Mutating a helical minibinder against a Cellvibrio RidA family protein

A tryptophan, close to a methionine and a glutamine, marks the mostly helical site in question on this RidA family protein from Cellvibrio sp. A 72-residue minibinder lies against it. All structures and binding effects here are computed, and none has been measured.

Target sequence: MKFFASCLICIFLSACTSKNIERHQINSWEADIGYSQIVKHGNLFYFSGVTCGGATDADALPMCYQALDDLLKKMNLTRDKIIQETIYARNIENLKKQIPMRKQWYGEHFPAATWVQVDRLYDESHRFEIELIVSE

Starting binder: NEELREQYEAAARWAAVLIKHLAKLEAEYEELEKKGKEDSEEGKQIQEKMENIRERLAELFERMRALAEAAQ

Co-folded model of the target and the binder:
Amino acid sequence: MKFFASCLICIFLSACTSKNIERHQINSWEADIGYSQIVKHGNLFYFSGVTCGGATDADALPMCYQALDDLLKKMNLTRDKIIQETIYARNIENLKKQIPMRKQWYGEHFPAATWVQVDRLYDESHRFEIELIVSE
Amino acid sequence: NEELREQYEAAARWAAVLIKHLAKLEAEYEELEKKGKEDSEEGKQIQEKMENIRERLAELFERMRALAEAAQ
């Protein structure tokens, strides 16, 4: 009888320890449009794209990376935990000019990366959008 | 040395952008203080962002100093 009770507890604990999905919303507008800034599943954090604008692409890109730093800190993560980066750029040639600045931000740990040009972002004034996958 | 120069210039450009952003956030925070809203959700978020920018500026300036020394 004690053996059956132990097996039942193990079965329940196993079911209860299935990986959960955690949804983190930073701003109230996120719920209004069906958006979560960060979704955690298991050891992985999926960052919805952060966007940035500015007078020039050189002014805009650091603002994106500062917003990513803020999110990383809020989740107790560091830049070396980024495993995938996707950049959507209004002007891919201007993004290429920013590579030295991007490399400085990452330091020695470069993610899997995709960079593409798009006609426009959700906000017409924005120049870049960056989405990440980050590991614990 | 050209690689070191590129790294220094990239850090300096990043720092310049963040200095401008910090100044804007400081002005916004001062406006909230005038309204007695420094402890609101908005005030706390701005304060947190300013603290994060100050940390990154310190990191960037330390990196620039190290790069300048390595180039000497």
């Amino acid at each position: 009888m004690k053996f059956f009770a132990s097996c039942l507890i193990c079965i329940f604990l196993s079911a209860c320890t299935s990986k959960n999905i955690e949804r983190h919303q930073i701003n109230s507008w996120e719920a209004d449009i069906g958006y979560s800034q960060i979704v955690k599943h298991g050891n992985l954090f999926y960052f919805s794209g952060v966007t940035c604008g500015g007078a020039t692409d050189a002014d805009a890109l650091p603002m994106c990376y500062q917003a990513l730093d803020d999110l990383l800190k809020k989740m107790n993560l560091t830049r070396d935990k980024i495993i995938q980066e996707t950049i959507y750029a209004r002007n891919i040639e201007n993004l290429k000019k920013q590579i030295p600045m991007r490399k400085q931000w990452y330091g020695e740990h470069f993610p899997a990366a995709t960079w593409v040009q798009v006609d426009r972002l959700y906000d017409e004034s924005h120049r870049f959008e960056i989405e990440l996958i980050v590991s614990e | 040395n050209e690689e070191l120069r590129e790294q220094y210039e990239a850090a300096a450009r990043w720092a310049a952008v963040l200095i401008k952003h910090l100044a804007k956030l400081e002005a916004e925070y001062e406006e909230l203080e005038k309204k007695g809203k420094e402890d609101s959700e908005e005030g706390k978020q701005i304060q947190e962002k300013m603290e994060n920018i100050r940390e990154r500026l310190a990191e960037l300036f330390e990196r620039m100093r190290a790069l300048a020394e390595a180039a000497q």

The binder's first helix covers target Pro62, Met63 and Met101, while its second faces the charged target residues Asp69, Asp70, Lys73, Lys74 and Arg79. Mutations are always in the binder, and each mutant is compared with the parent sequence, meaning the best design so far.

W14M replaces a first-helix tryptophan that rests against target Pro62, Tyr65 and Met101. It leaves the binder's predicted hold looser. Met14 keeps Pro62 and Met101 and reaches target Trp105, but loses Tyr65. A thin, flexible chain probably fills this hydrophobic patch less well than a broad ring. Trp14 stays.

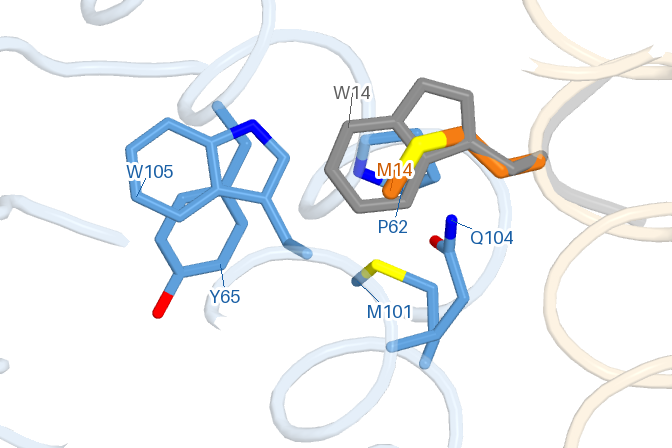
W14M near target Pro62, Tyr65, Met101 and Trp105, with the old side chain gray, the new one orange and target residues blue. These views use one predicted model apiece and draw its polar contacts as dashes; a bond that most other predictions lack is treated as absent in the text.

V17G removes a first-helix side chain in contact with target Asp59, Pro62 and Met63. Following this mutation, the modelled complex shows impaired binding, and the binder cannot be placed reliably. This sequence may depend on the valine's packing, so the parent is unchanged.

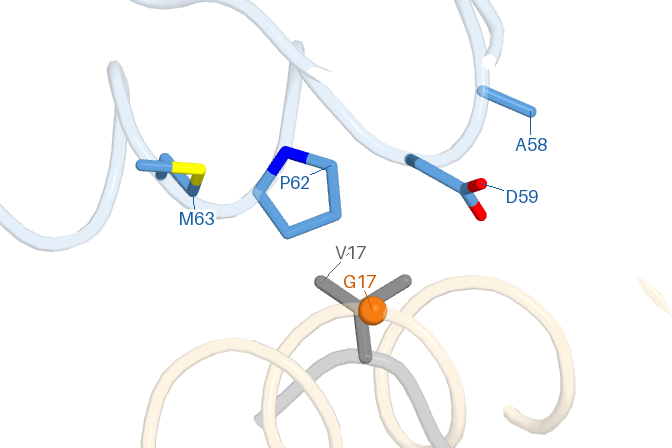
V17G beside target Ala58, Asp59, Pro62 and Met63.

A11V+Q45D+E48W spans both helices. Ala11 has no stable contact, Gln45 grazes target Ile26, and Glu48 forms a salt bridge with target Lys74. If these mutations are made, the binder is predicted to bind far better. Val11 meets target Gln104, Asp45 makes no lasting contact, and Trp48 lies against target Asp70, Lys73 and Lys74. Binder Trp14 also trades Tyr65 for Gln104. Covering the lysines' hydrocarbon stems with a ring may be worth more than an exposed salt bridge, though no mutation can be credited alone. This mutant becomes the parent sequence.

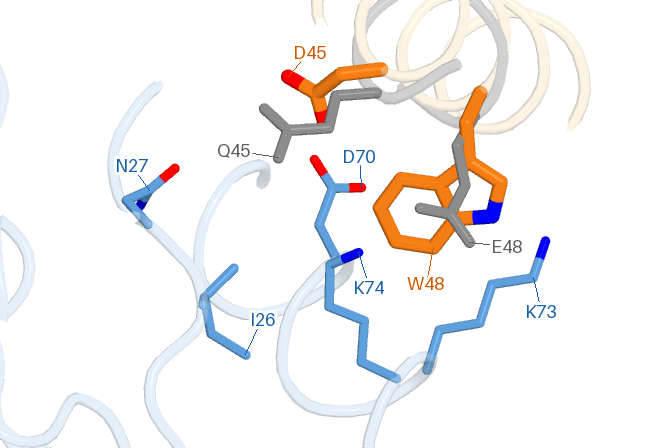
E48W and Q45D with target Ile26, Asn27, Asp70, Lys73 and Lys74.

R13T+W14M+V17G alters the first helix, where Arg13 touches target Ala58, Trp14 touches Pro62, Met101, Gln104 and Trp105, and Val17 touches Asp59, Pro62 and Met63. For this combination, the model expects binding to hold about level. Thr13 and Gly17 only skim the target and Met14 misses Gln104, but binder Gln7, Leu18 and Lys20 pick up Gln104, Pro62 and Asp59, respectively. Gains and losses may cancel, and the parent is kept.

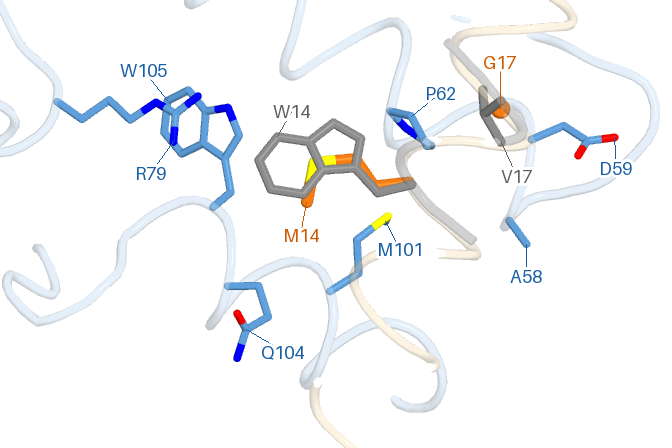
W14M and V17G among target Asp59, Pro62, Met101, Gln104 and Trp105.

E6S shortens a glutamate early in the first helix that leans on target Pro100. The sequence containing it is predicted to bind about as tightly as the parent. Ser6 has no persistent contact, suggesting that this peripheral one matters little. Glu6 remains.

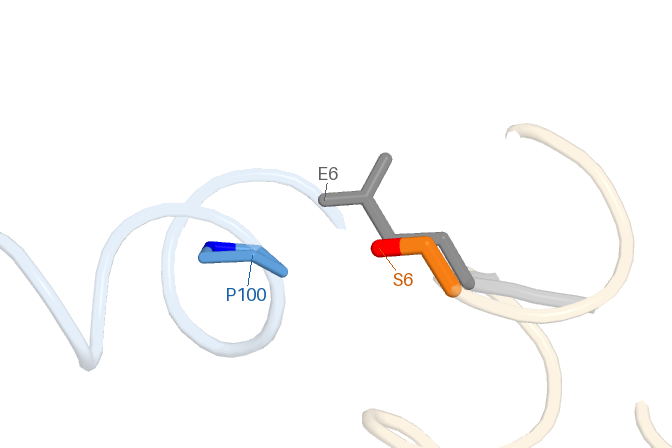
E6S next to target Pro100.

V17G now goes alone into the parent carrying A11V+Q45D+E48W, again removing the valine from target Asp59, Pro62 and Met63. It leaves the modelled hold tighter. Gly17 only brushes Asp59 and Pro62, but binder Leu18 now reaches Pro62, and Lys20 settles against Asp59 and forms a salt bridge with it. Removing the side chain may let the helix sit closer. Since the same mutation hurt the starting design, the benefit seems to need support from elsewhere in the interface. Gly17 joins the parent sequence.

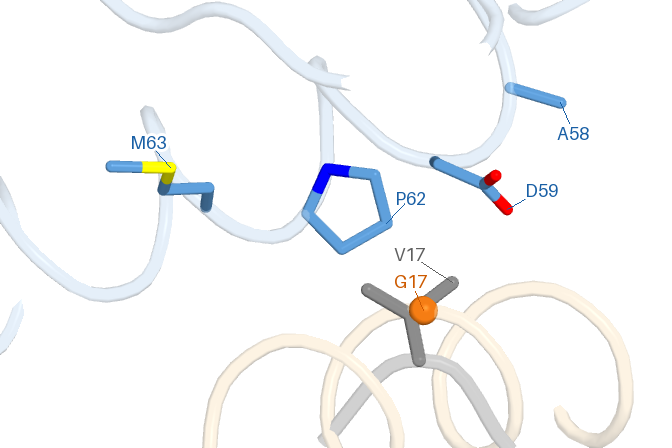
V17G facing target Ala58, Asp59, Pro62 and Met63.

W14M, in this new parent, replaces the ring lying against target Pro62, Met101, Gln104 and Trp105. Following the mutation, the complex shows impaired predicted binding. Met14 retains only Met101 and Trp105, and binder Arg63 loses its hydrogen bond to the Gln104 backbone. Methionine again seems too slim, so Trp14 stays. This also supports the idea that a loss at 14 offset a gain at 17 in R13T+W14M+V17G.

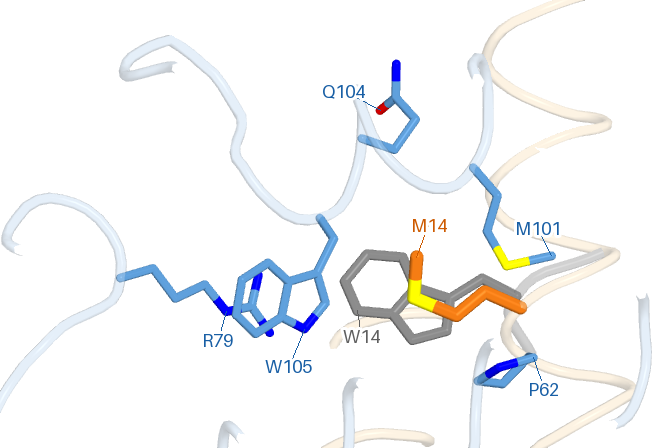
W14M with target Pro62, Arg79, Met101, Gln104 and Trp105.

V11F+N52G+R56E changes the valine touching target Gln104 and two polar residues of the second helix. Asn52 hydrogen-bonds to target Asp70 and Lys73, and Arg56 pairs with Asp69 while sitting near the like-charged Arg79. If these mutations are made, the binder is expected to bind far worse. No dependable pose emerges. Phe11 could crowd Gln104, Gly52 has no side chain for hydrogen bonding, and Glu56 could repel Asp69, but their effects cannot be separated. None is kept.

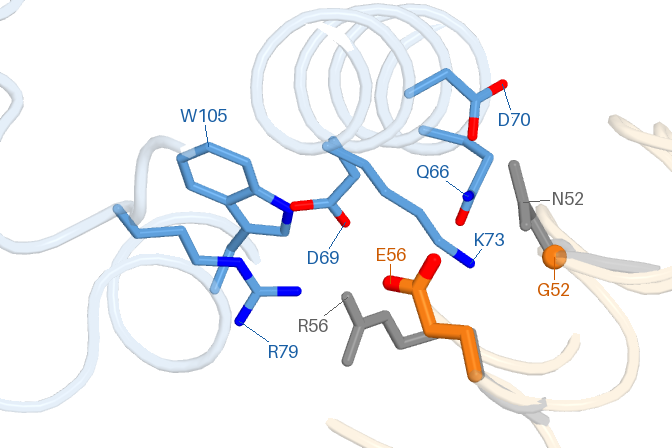
R56E and N52G laid onto the parent's pose, near target Asp69, Asp70, Lys73 and Arg79.

Q7N+W14R+W48R affects Gln7, which just reaches target Gln104, along with Trp14 in the Met101 patch and Trp48 over Asp70, Lys73 and Lys74. For this mutant, the model expects binding to fall sharply, and it finds no convincing placement. Arg14 would put a charge in a largely hydrophobic spot, and Arg48 would face like-charged lysines. Either could account for the drop, and the parent stands.

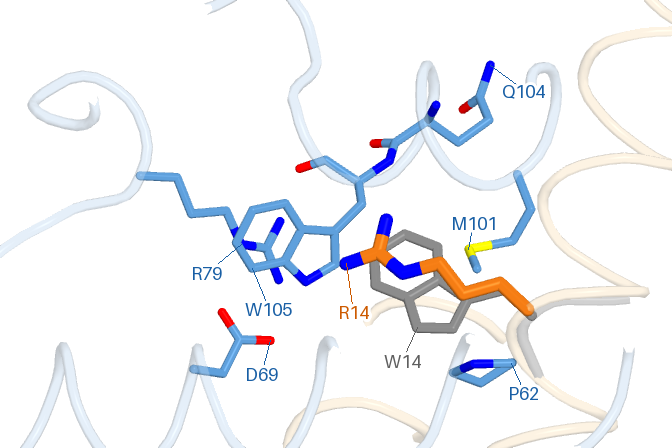
W14R laid onto the parent's pose, among target Pro62, Met101, Gln104 and Trp105.

H21D replaces the first-helix histidine resting on target Met63. The sequence containing it is predicted to bind much more loosely, with no trustworthy pose. A carboxylate is costly to shield from water against a methionine, and target Asp59 nearby may repel it. His21 is retained.

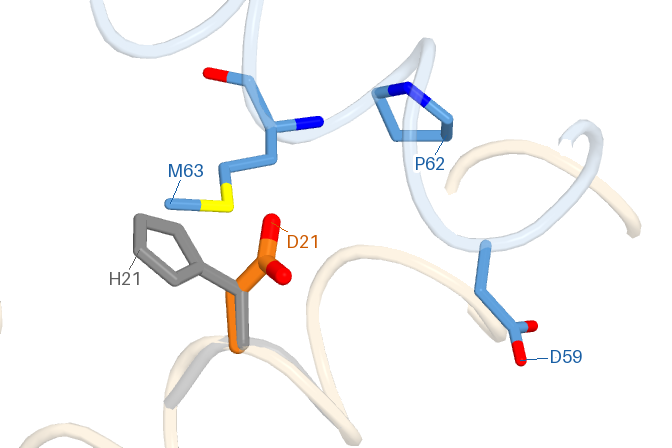
H21D laid onto the parent's pose, beside target Asp59, Pro62 and Met63.

R63L removes a second-helix arginine that hydrogen-bonds to target Gln104, backbone included, although it lies near target Arg79. The mutation leaves the predicted hold looser. Leu63 makes only glancing contact with Gln104. Relieving the charge repulsion apparently does not make up for losing a long, polar side chain, so Arg63 stays.

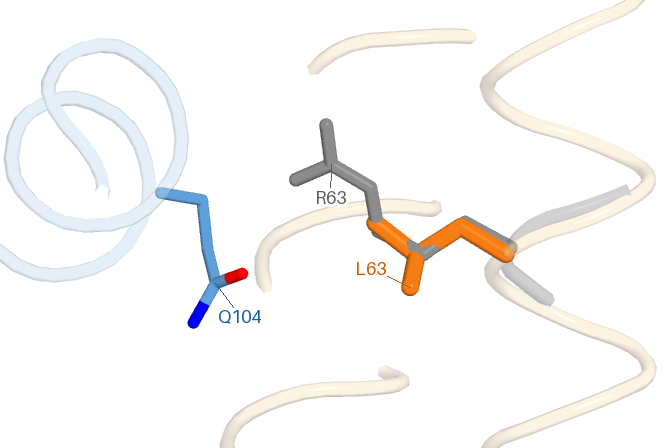
R63L next to target Gln104.

Q7M swaps a first-helix glutamine that lightly touches target Gln104. Following it, the modelled complex shows essentially unchanged binding. Met7 touches Gln104 just as lightly, so the extra hydrophobicity probably has little to cover. The parent keeps Gln7.

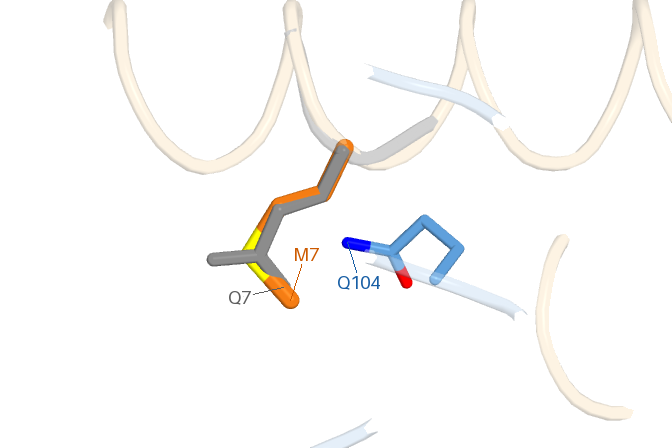
Q7M next to target Gln104.

L18F enlarges the first-helix leucine seated against target Pro62 and Gln66. If it is made, the binder is predicted to bind far worse. The model cannot settle on a pose, and the likeliest reason is that a rigid aromatic ring does not fit the space leucine occupies. Leu18 stays.

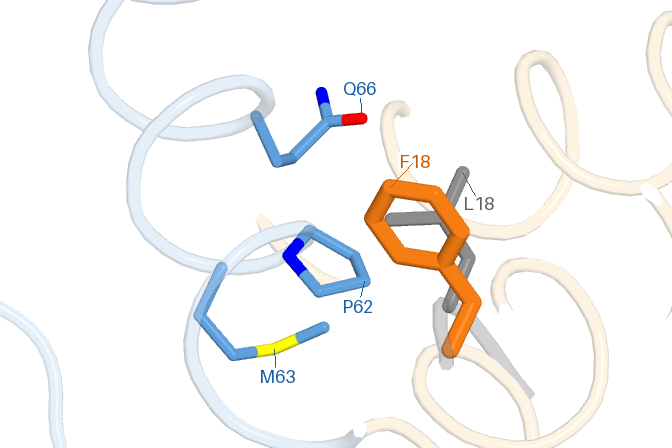
L18F with target Pro62, Met63 and Gln66.

R13K changes an arginine that now only grazes target Pro62, Lys97 and Gln98. For this mutation, the model expects binding to hold roughly steady. Lys13 keeps the positive charge and a faint contact with Pro62, so the guanidinium group seems to add little. The parent is unchanged.

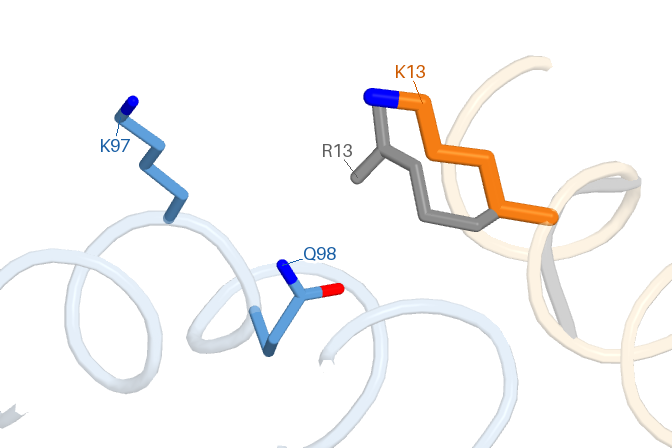
R13K near target Lys97 and Gln98.

V11Q+R13W+L18Y replaces the valine on target Gln104, the loosely engaged Arg13, and the leucine on Pro62 and Gln66. The sequence containing them is predicted to bind far more loosely. Trp13 does lie against target Ala58, Pro62 and Met101, and Tyr18 keeps leucine's partners, but Gln11 scarcely reaches Gln104 and binder Trp14 shifts from Gln104 to Tyr65. The added bulk may displace the helix. Tyr18 is a suspect given L18F, although this mutant does not isolate it. All three are dropped.

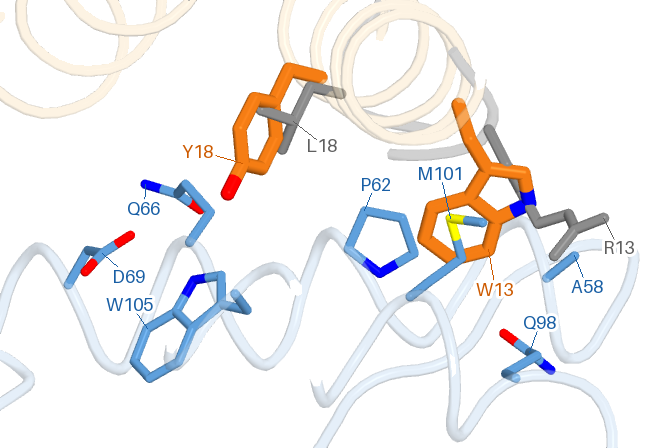
R13W and L18Y among target Ala58, Pro62, Gln66 and Met101.

H21N puts a neutral amide in place of the histidine on target Met63. It leaves the computed hold about as it was, and His21 remains. Asn21 still contacts Met63. Because asparagine is nearly the same shape as aspartate, the trouble with H21D was probably its charge rather than loss of the ring.

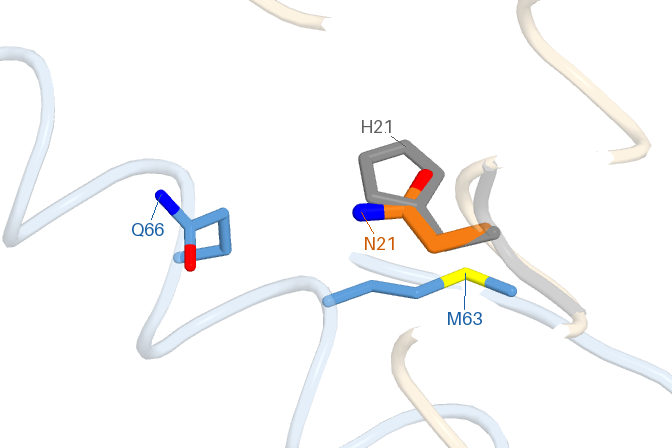
H21N beside target Met63 and Gln66.

I53T trims a second-helix isoleucine lying against target Gln66. Following it, the complex shows improved predicted binding. Thr53 only brushes Gln66, and binder Arg63 loses its hydrogen bond to the Gln104 backbone, so the contacts do not explain the gain. A smaller, more polar neighbour may simply suit Gln66. Thr53 is carried forward.

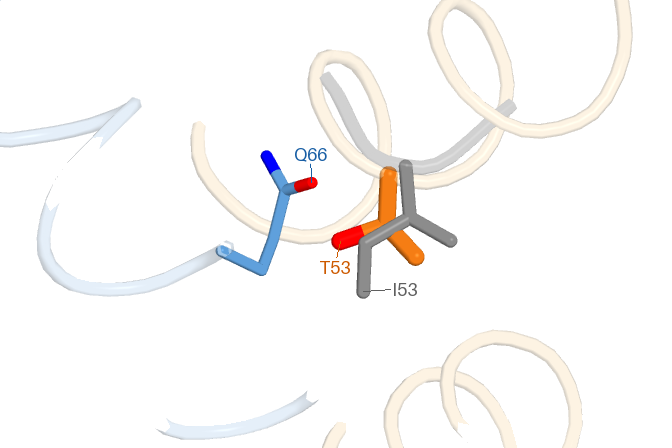
I53T next to target Gln66.

That mutant is the best design overall, differing from the start by A11V+V17G+Q45D+E48W+I53T. Its predicted binding is far better than the starting binder's, and its interface is modelled with confidence.

Final binder: NEELREQYEAVARWAAGLIKHLAKLEAEYEELEKKGKEDSEEGKDIQWKMENTRERLAELFERMRALAEAAQ

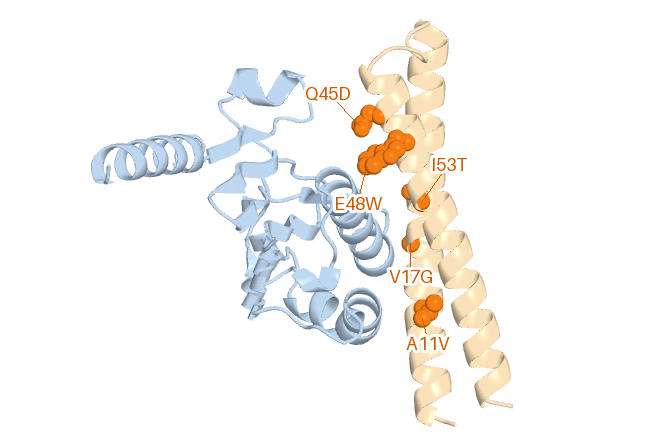
The whole final complex, with the target pale blue, the binder pale orange and side chains that differ from the start as orange spheres.

On the binder's first helix, the predictions favor a broad aromatic at 14, where tryptophan covers target Met101, Gln104 and Trp105, and a leucine at 18 against Pro62 and Gln66. Position 21 takes histidine or neutral asparagine against Met63. Glycine at 17 goes with a salt bridge from binder Lys20 to target Asp59, but helps only with A11V+Q45D+E48W in place. Positions 6, 7 and 13 tolerate the single substitutions tried.

On the second helix, the favored design has Trp48 over target Lys73 and Lys74, Asn52 hydrogen-bonding to Asp70 and Lys73, and salt bridges from Glu55 to Lys73 and Arg56 to Asp69, though none of these is tested alone. Threonine is preferred to isoleucine at 53. Arginine is preferred to leucine at 63, even though its Gln104 hydrogen bonds are absent from the final model. The predictions argue against methionine at 14, an aromatic ring at 18 and a negative charge at 21 and, less certainly, against arginine in place of either interface tryptophan or an acid facing target Asp69.